# Nanobody mutants against a RelE/ParE family toxin

The target was a type II toxin-antitoxin system RelE/ParE family toxin from Ignavibacteria.

Target sequence: MPFVVLIPKKVEKQIAALPVEVIERVLLLLGGLTNNPFPQNSKKLKNRNGYRLRIGEYRIIYEINENERSIIVLRVAHRKEVYKK

Starting nanobody, numbered sequentially along the chain: QVQLVESGGGLVQAGGSLRLSCAASGYTSSILAMGWFRQAPGKEREGVAAMNLRSGSTLYADSVKGRFTISRDKGKNTVYLQMDSLKPEDTATYYCAAFVLGGSSGSYLQWGQGTQVTVSS

In silico complex, binder last:
Amino acid sequence: MPFVVLIPKKVEKQIAALPVEVIERVLLLLGGLTNNPFPQNSKKLKNRNGYRLRIGEYRIIYEINENERSIIVLRVAHRKEVYKK
Amino acid sequence: QVQLVESGGGLVQAGGSLRLSCAASGYTSSILAMGWFRQAPGKEREGVAAMNLRSGSTLYADSVKGRFTISRDKGKNTVYLQMDSLKPEDTATYYCAAFVLGGSSGSYLQWGQGTQVTVSS
């Protein structure tokens, strides 16, 4: 059963701030997580739960809930901003 | 809520063509992008093509570049996948997907039911 990708309202604003040419890449990458939450372009974060995907200069931070078979996008930001706060 | 309905799948010989359609209904003004994924038995679902519905920009998997074309009806939320020069390796269930803003719990990916494409040698 494929994973469900969830994007909270706080992150929705971060996605809306992305360059328009990035949005279709986000669709393909997030869609891919439904069957493989650990693609080769994903890395486990140091000293915290979660994983990171790269899209050019941008990063997507997400966590996986195996019990609910869900992937929760926690943050989408430029690489210089994504680890702050 | 957004609903997606695919059509156009079928059986075709290698070298042939098919055109898939995906009609979106519901809160369609909230769709940022639509695209196509495919999954063969025992394999992972993979991205095939996507279109940004605001800009018209498109993106293709390397395995289908030059053979597949994503397009849409102007003024409608229907996207198409024109598949030319089909190969047995293209055999899969093809799923339409939409990146939707503004659900009650946030944004989400909406999926269609899938349509089977079978390419015989």

All structures and binding effects described here were computed, not measured.

## L to D at position 32

In the starting binder, the first baseline, L32 of CDR1 rested against target I23. The swap was predicted to improve binding, and this mutant became the baseline. D32 only grazed I23, while binder F99 gained contact with it and binder L101 reached target I15 and A16, although one backbone hydrogen bond to target I7 was lost. Removing the leucine may have let CDR3 settle against this hydrophobic patch.

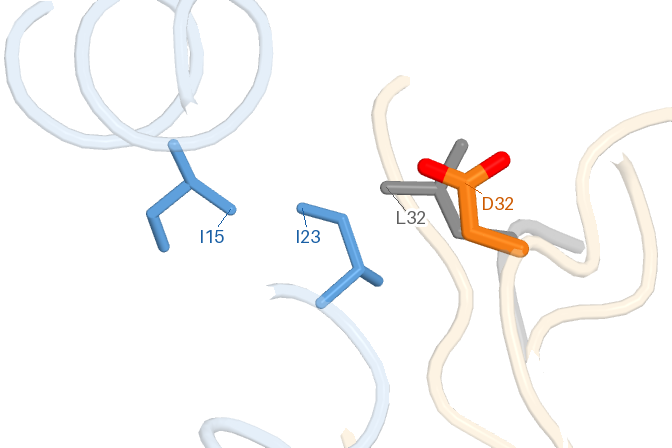
L to D at position 32 near target I15 and I23, with the old side chain gray, the new one orange and target residues blue. Dashes in these pictures mark polar contacts in a single prediction; the description keeps to bonds found in a majority of the models.

## L to F at position 109

Binder L109, in CDR3, lay against target V5 and L30. Modelling indicated severely impaired binding for this mutant. F109 met target L27, L30 and G31, but the pose shifted, and binder A33 and F37 lost L27. The ring was probably too bulky for the site.

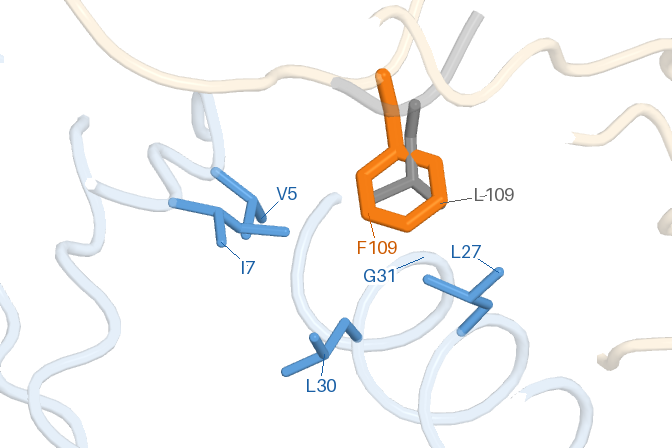
L to F at position 109, with target V5, I7, L27, L30 and G31.

## L to I at position 109

This swap replaced the same leucine, beside target V5 and L30, with its isomer. The predicted grip was about as tight as before, and the baseline kept leucine. I109 retained target L30 and traded V5 for L27, apparently an even exchange of hydrophobic partners.

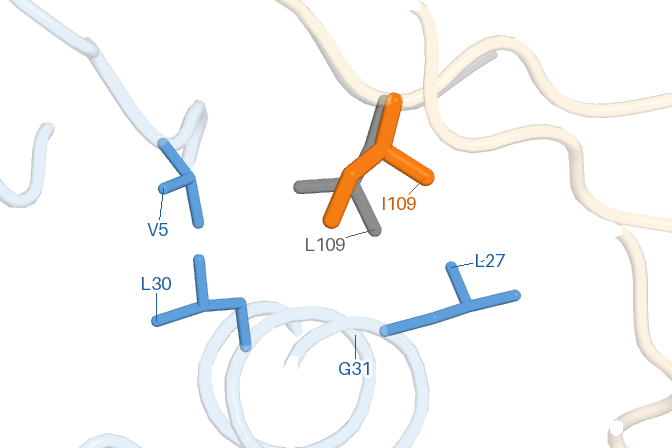
L to I at position 109, with target V5, L27, L30 and G31.

## L to G at position 109

Glycine removed the side chain that had met target V5 and L30. The resulting binder was predicted to grip far less firmly than the baseline. It could not be placed reliably on the target, plausibly because a hydrophobic anchor was gone and CDR3 had become more flexible.

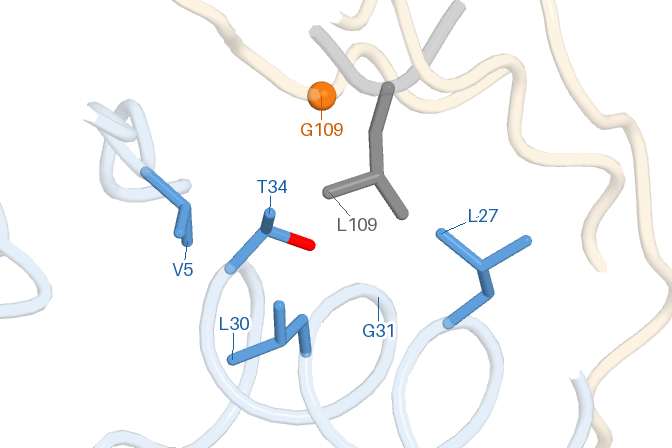
L to G at position 109, with target V5, L27, L30, G31 and T34.

## N to H at position 52

Binder N52, in CDR2, hydrogen-bonded to the backbone of target V20. The mutant's estimated affinity was close to that of the baseline, which was retained. H52 lay against target V20, I23 and E24 and made a backbone hydrogen bond to E24. These gains may have been offset elsewhere, as binder A33 and L101 lost contacts.

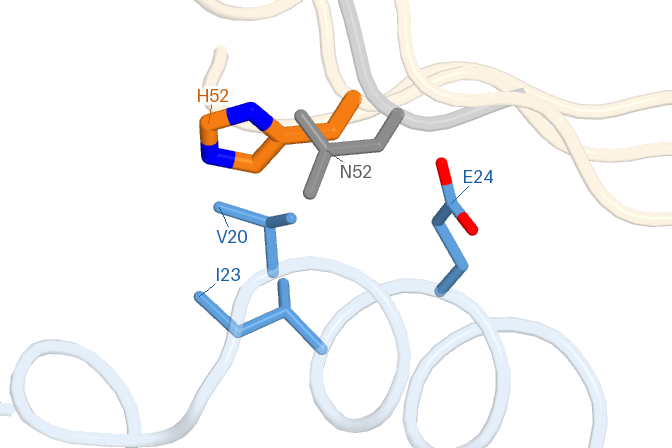
N to H at position 52, with target V20, I23 and E24.

## Y to H at position 108

Binder Y108, in CDR3, only brushed target I7. The swap reduced predicted binding. H108 made no lasting contact with the target, and binder A50 lost target E24. The tyrosine may have helped shape the loop, but the contacts did not establish a cause.

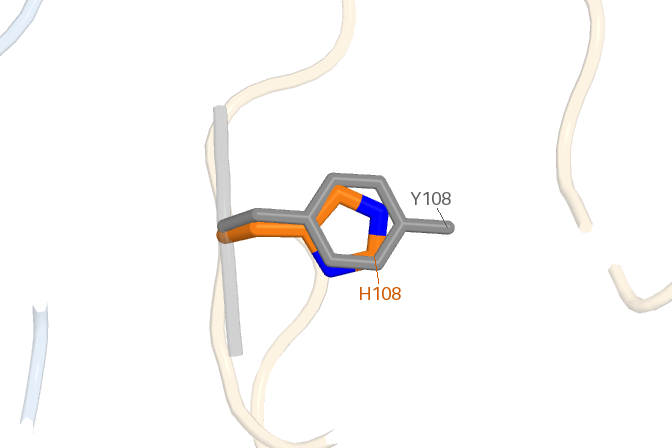
Y to H at position 108, with no target residue close enough to be drawn.

## R to G at position 54

Binder R54, in CDR2, had no consistent partner on the target. Computed binding was greatly impaired, and no reliable pose emerged. Lost contacts did not explain this, though glycine may have loosened the loop.

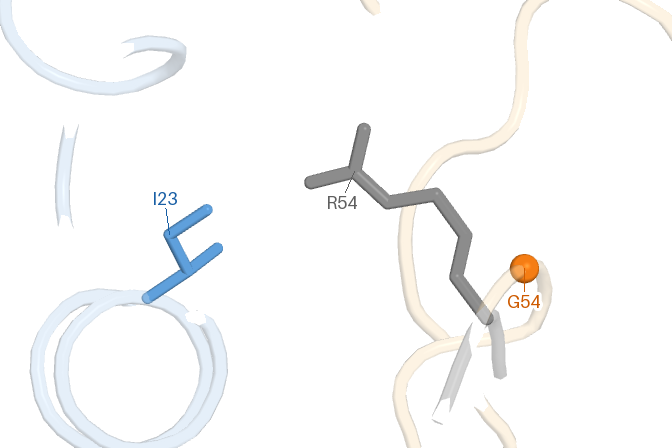
R to G at position 54, with target I23.

## L to K at position 109

Lysine introduced a charge where binder L109 touched target V5 and L30. The modelled grip was much looser than the baseline's. The mutant had no dependable placement, consistent with the cost of burying a charge among nonpolar side chains.

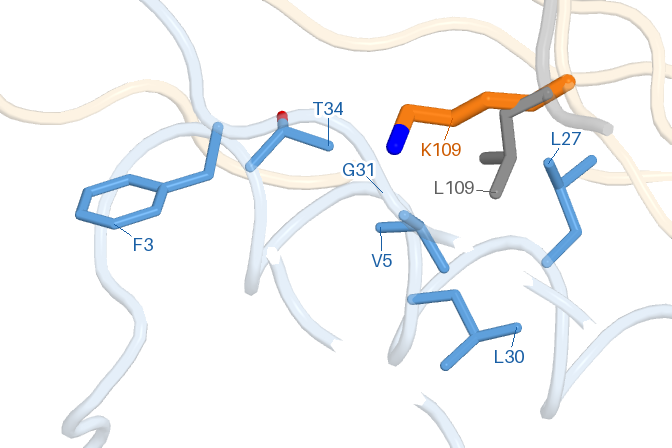
L to K at position 109, laid onto the baseline's pose, with target F3, V5, L27, L30, G31 and T34.

## L to P at position 109

Proline replaced the leucine next to target V5 and L30. This binder was expected to hold the target far less firmly. P109 reached only target G31, and neighbouring binder Y108 formed a backbone hydrogen bond with target V5, while contacts with target I7, E24 and L27 were lost elsewhere. Proline probably both underfilled the site and distorted the loop.

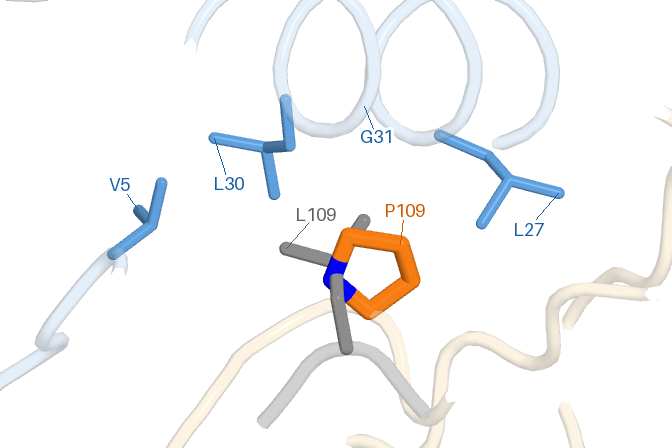
L to P at position 109, with target V5, L27, L30 and G31.

## A to I at position 50, N to I at position 52 and S to N at position 57

In CDR2, binder A50 sat against target E24 and L28, N52 hydrogen-bonded to the target V20 backbone, and S57 to E24. The mutant's estimated affinity was far below the baseline's, and its pose was uncertain. Crowding and lost hydrogen bonds around target E24 were plausible causes, but no single swap could be blamed.

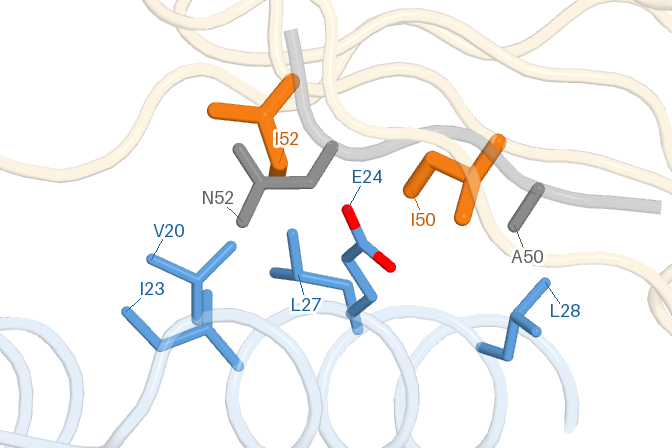
A to I at position 50 and N to I at position 52, with target V20, I23, E24, L27 and L28.

## L to F at position 101, S to A at position 107 and L to I at position 109

In CDR3, binder L101 touched target E12, I15 and A16. Binder S107 touched target I7 and hydrogen-bonded to E12, and L109 met target V5 and L30. Together the swaps improved predicted binding, and all three entered the baseline.

F101 kept the leucine's partners, and I109 met target L27 and L30. A107 stayed against target I7 and E12 but exchanged the hydrogen bond to E12 for a backbone-to-backbone bond with I7. Because I109 alone had made little difference, the gain probably came from the other swaps or from the combination.

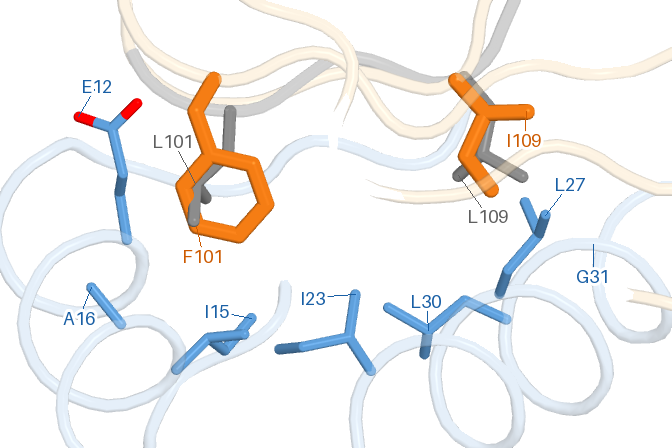
L to F at position 101 and L to I at position 109, with target E12, I15, A16, I23, L27, L30 and G31.

## G to Y at position 106

Binder G106, in CDR3, skimmed target I7, P8, K9 and E12. Modelling gave much weaker binding than for the baseline. Y106 lay against target L6, I7, P8 and I72, but binder N52 lost its hydrogen bonds to target V20 and E24, and binder F99 lost target I15. Accommodating the ring probably pulled the binder away from these contacts.

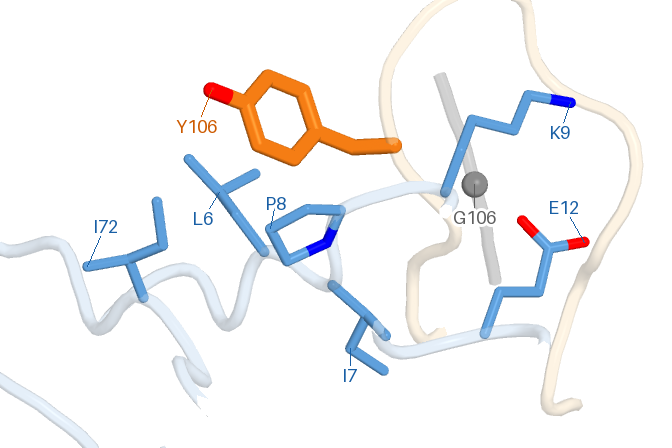
G to Y at position 106, with target L6, I7, P8, K9, E12 and I72.

## F to H at position 101

Binder F101 covered target E12, I15 and A16. The mutant's predicted grip was tighter than before, and it became the baseline. H101 touched only target E12, so added contact did not explain the gain. A smaller, polar ring may have been a better neighbour for the glutamate.

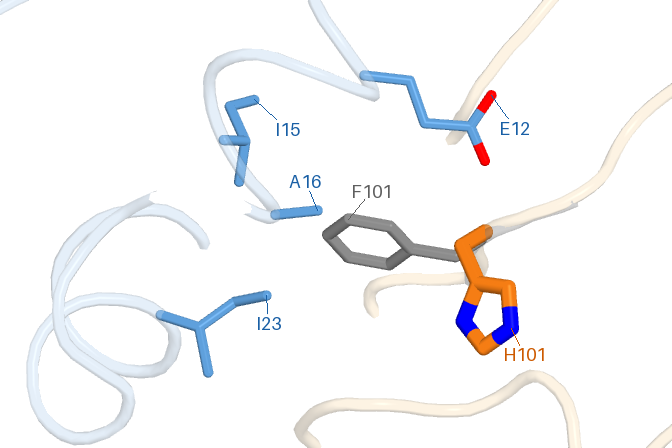
F to H at position 101, with target E12, I15, A16 and I23.

## D to Y at position 32

In this baseline, binder D32 rested against target I23. Tyrosine gave a binder predicted to grip much less firmly. Y32 and binder H101 both hydrogen-bonded to target E12, but other binder residues lost contacts with target I23, E24 and L27. Given that aspartate had also outperformed leucine, this position seemed to suit a smaller side chain.

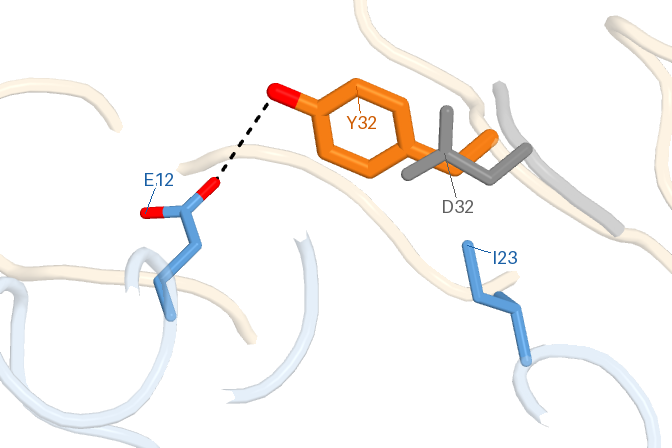
D to Y at position 32, with target E12 and I23.

## M to V at position 34

Binder M34, in CDR1, made only marginal contact with target L27. Estimated affinity stayed near that of the baseline, which kept methionine. V34 was equally peripheral, and the loss of contacts from binder F37 to target L27 and binder H101 to target E12 had little apparent effect.

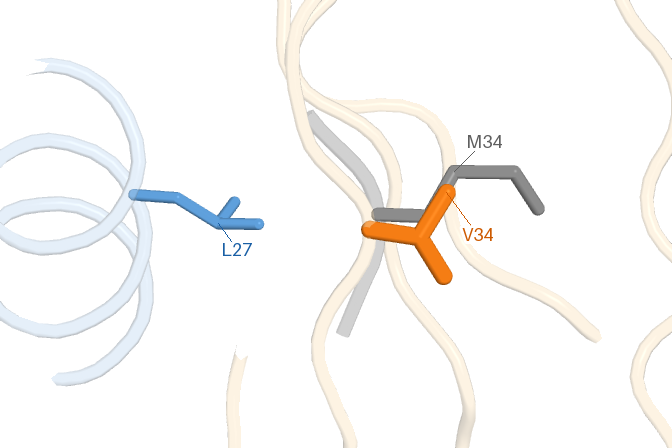
M to V at position 34, with target L27.

## A to L at position 98

Binder A98, at the base of CDR3, lightly touched target L27. The swap sharply reduced predicted binding. L98 found no regular target partner, and binder A33, F37 and N52 lost contacts with target I23, L27 and V20, respectively. The larger side chain may have disturbed the binder's own packing.

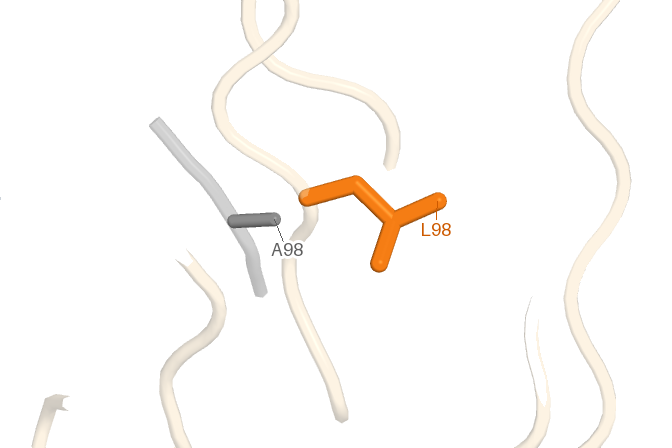
A to L at position 98, with no target residue close enough to be drawn.

## T to N at position 58

Binder T58, in CDR2, grazed target E24. Modelled binding was essentially unaltered, and the baseline stood. N58 remained just as marginal, suggesting that either polar side chain fitted this edge of the interface, although binder F99 lost target I23.

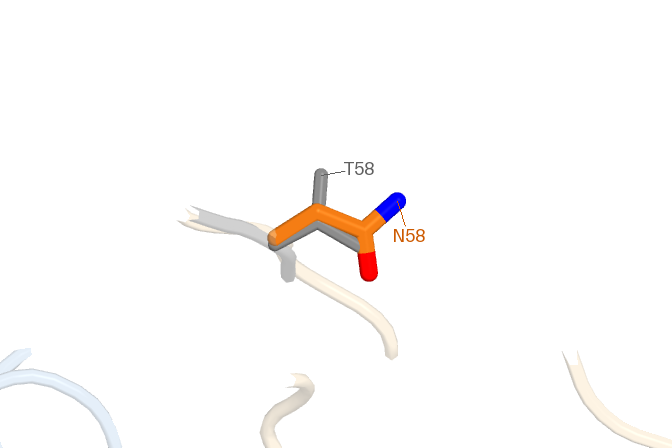
T to N at position 58, with no target residue close enough to be drawn.

## A to N at position 98

Asparagine replaced the binder alanine that brushed target L27. The predicted grip was looser than the baseline's. N98 did not engage the target. Binder I31 and S55 gained contacts, but those of binder A33 with target I23 and binder F37 with target L27 were lost, as they had been with leucine. This again suggested limited room at position 98.

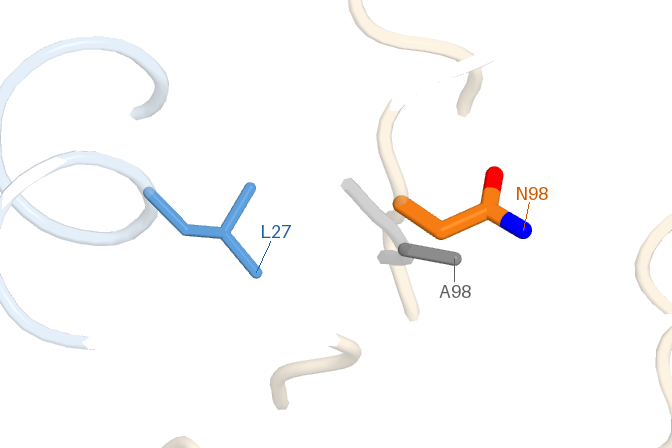
A to N at position 98, with target L27.

## Final design

The best design carried D32, H101, A107 and I109. It had a confidently modelled interface and was predicted to bind far better than the starting nanobody.

Final sequence: QVQLVESGGGLVQAGGSLRLSCAASGYTSSIDAMGWFRQAPGKEREGVAAMNLRSGSTLYADSVKGRFTISRDKGKNTVYLQMDSLKPEDTATYYCAAFVHGGSSGAYIQWGQGTQVTVSS

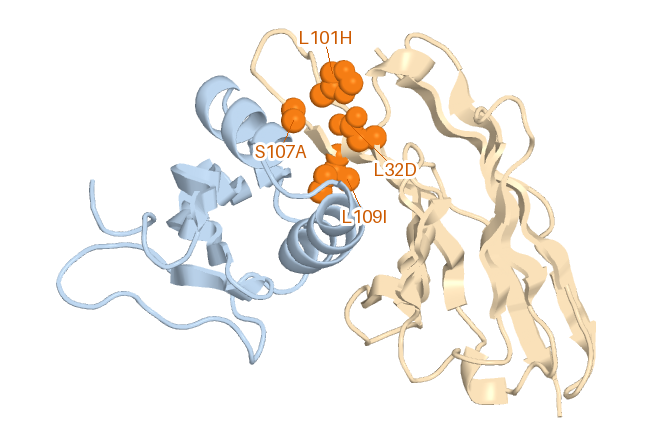
The final complex, with the target pale blue, the binder pale orange and side chains that differ from the start as orange spheres.

## What the predictions favored

The predictions favored hydrophobic coverage of the target helix bearing I23, L27, L28, L30 and G31, supplied by binder A33, F37, L59, F99, I109 and W111. F99 also reached target I7 and I15. Position 109 needed a medium-sized aliphatic side chain, either leucine or isoleucine.

Polar contacts bordered this core. Binder N52 and S57 hydrogen-bonded to target E24, with histidine tolerated at 52, and binder E44 bonded to target N36. The CDR3 backbone at G102, S104 and A107 bonded to target E12, K9 and I7, respectively. Aspartate was preferred at binder position 32, and histidine over phenylalanine at 101.

The models disfavored bulk at binder positions 32, 98 and 106, and phenylalanine, glycine, lysine or proline at 109. They also disfavored glycine at 54, histidine at 108 and the combined swaps at 50, 52 and 57. New local contacts generally did not pay when established ones along the target helix were lost.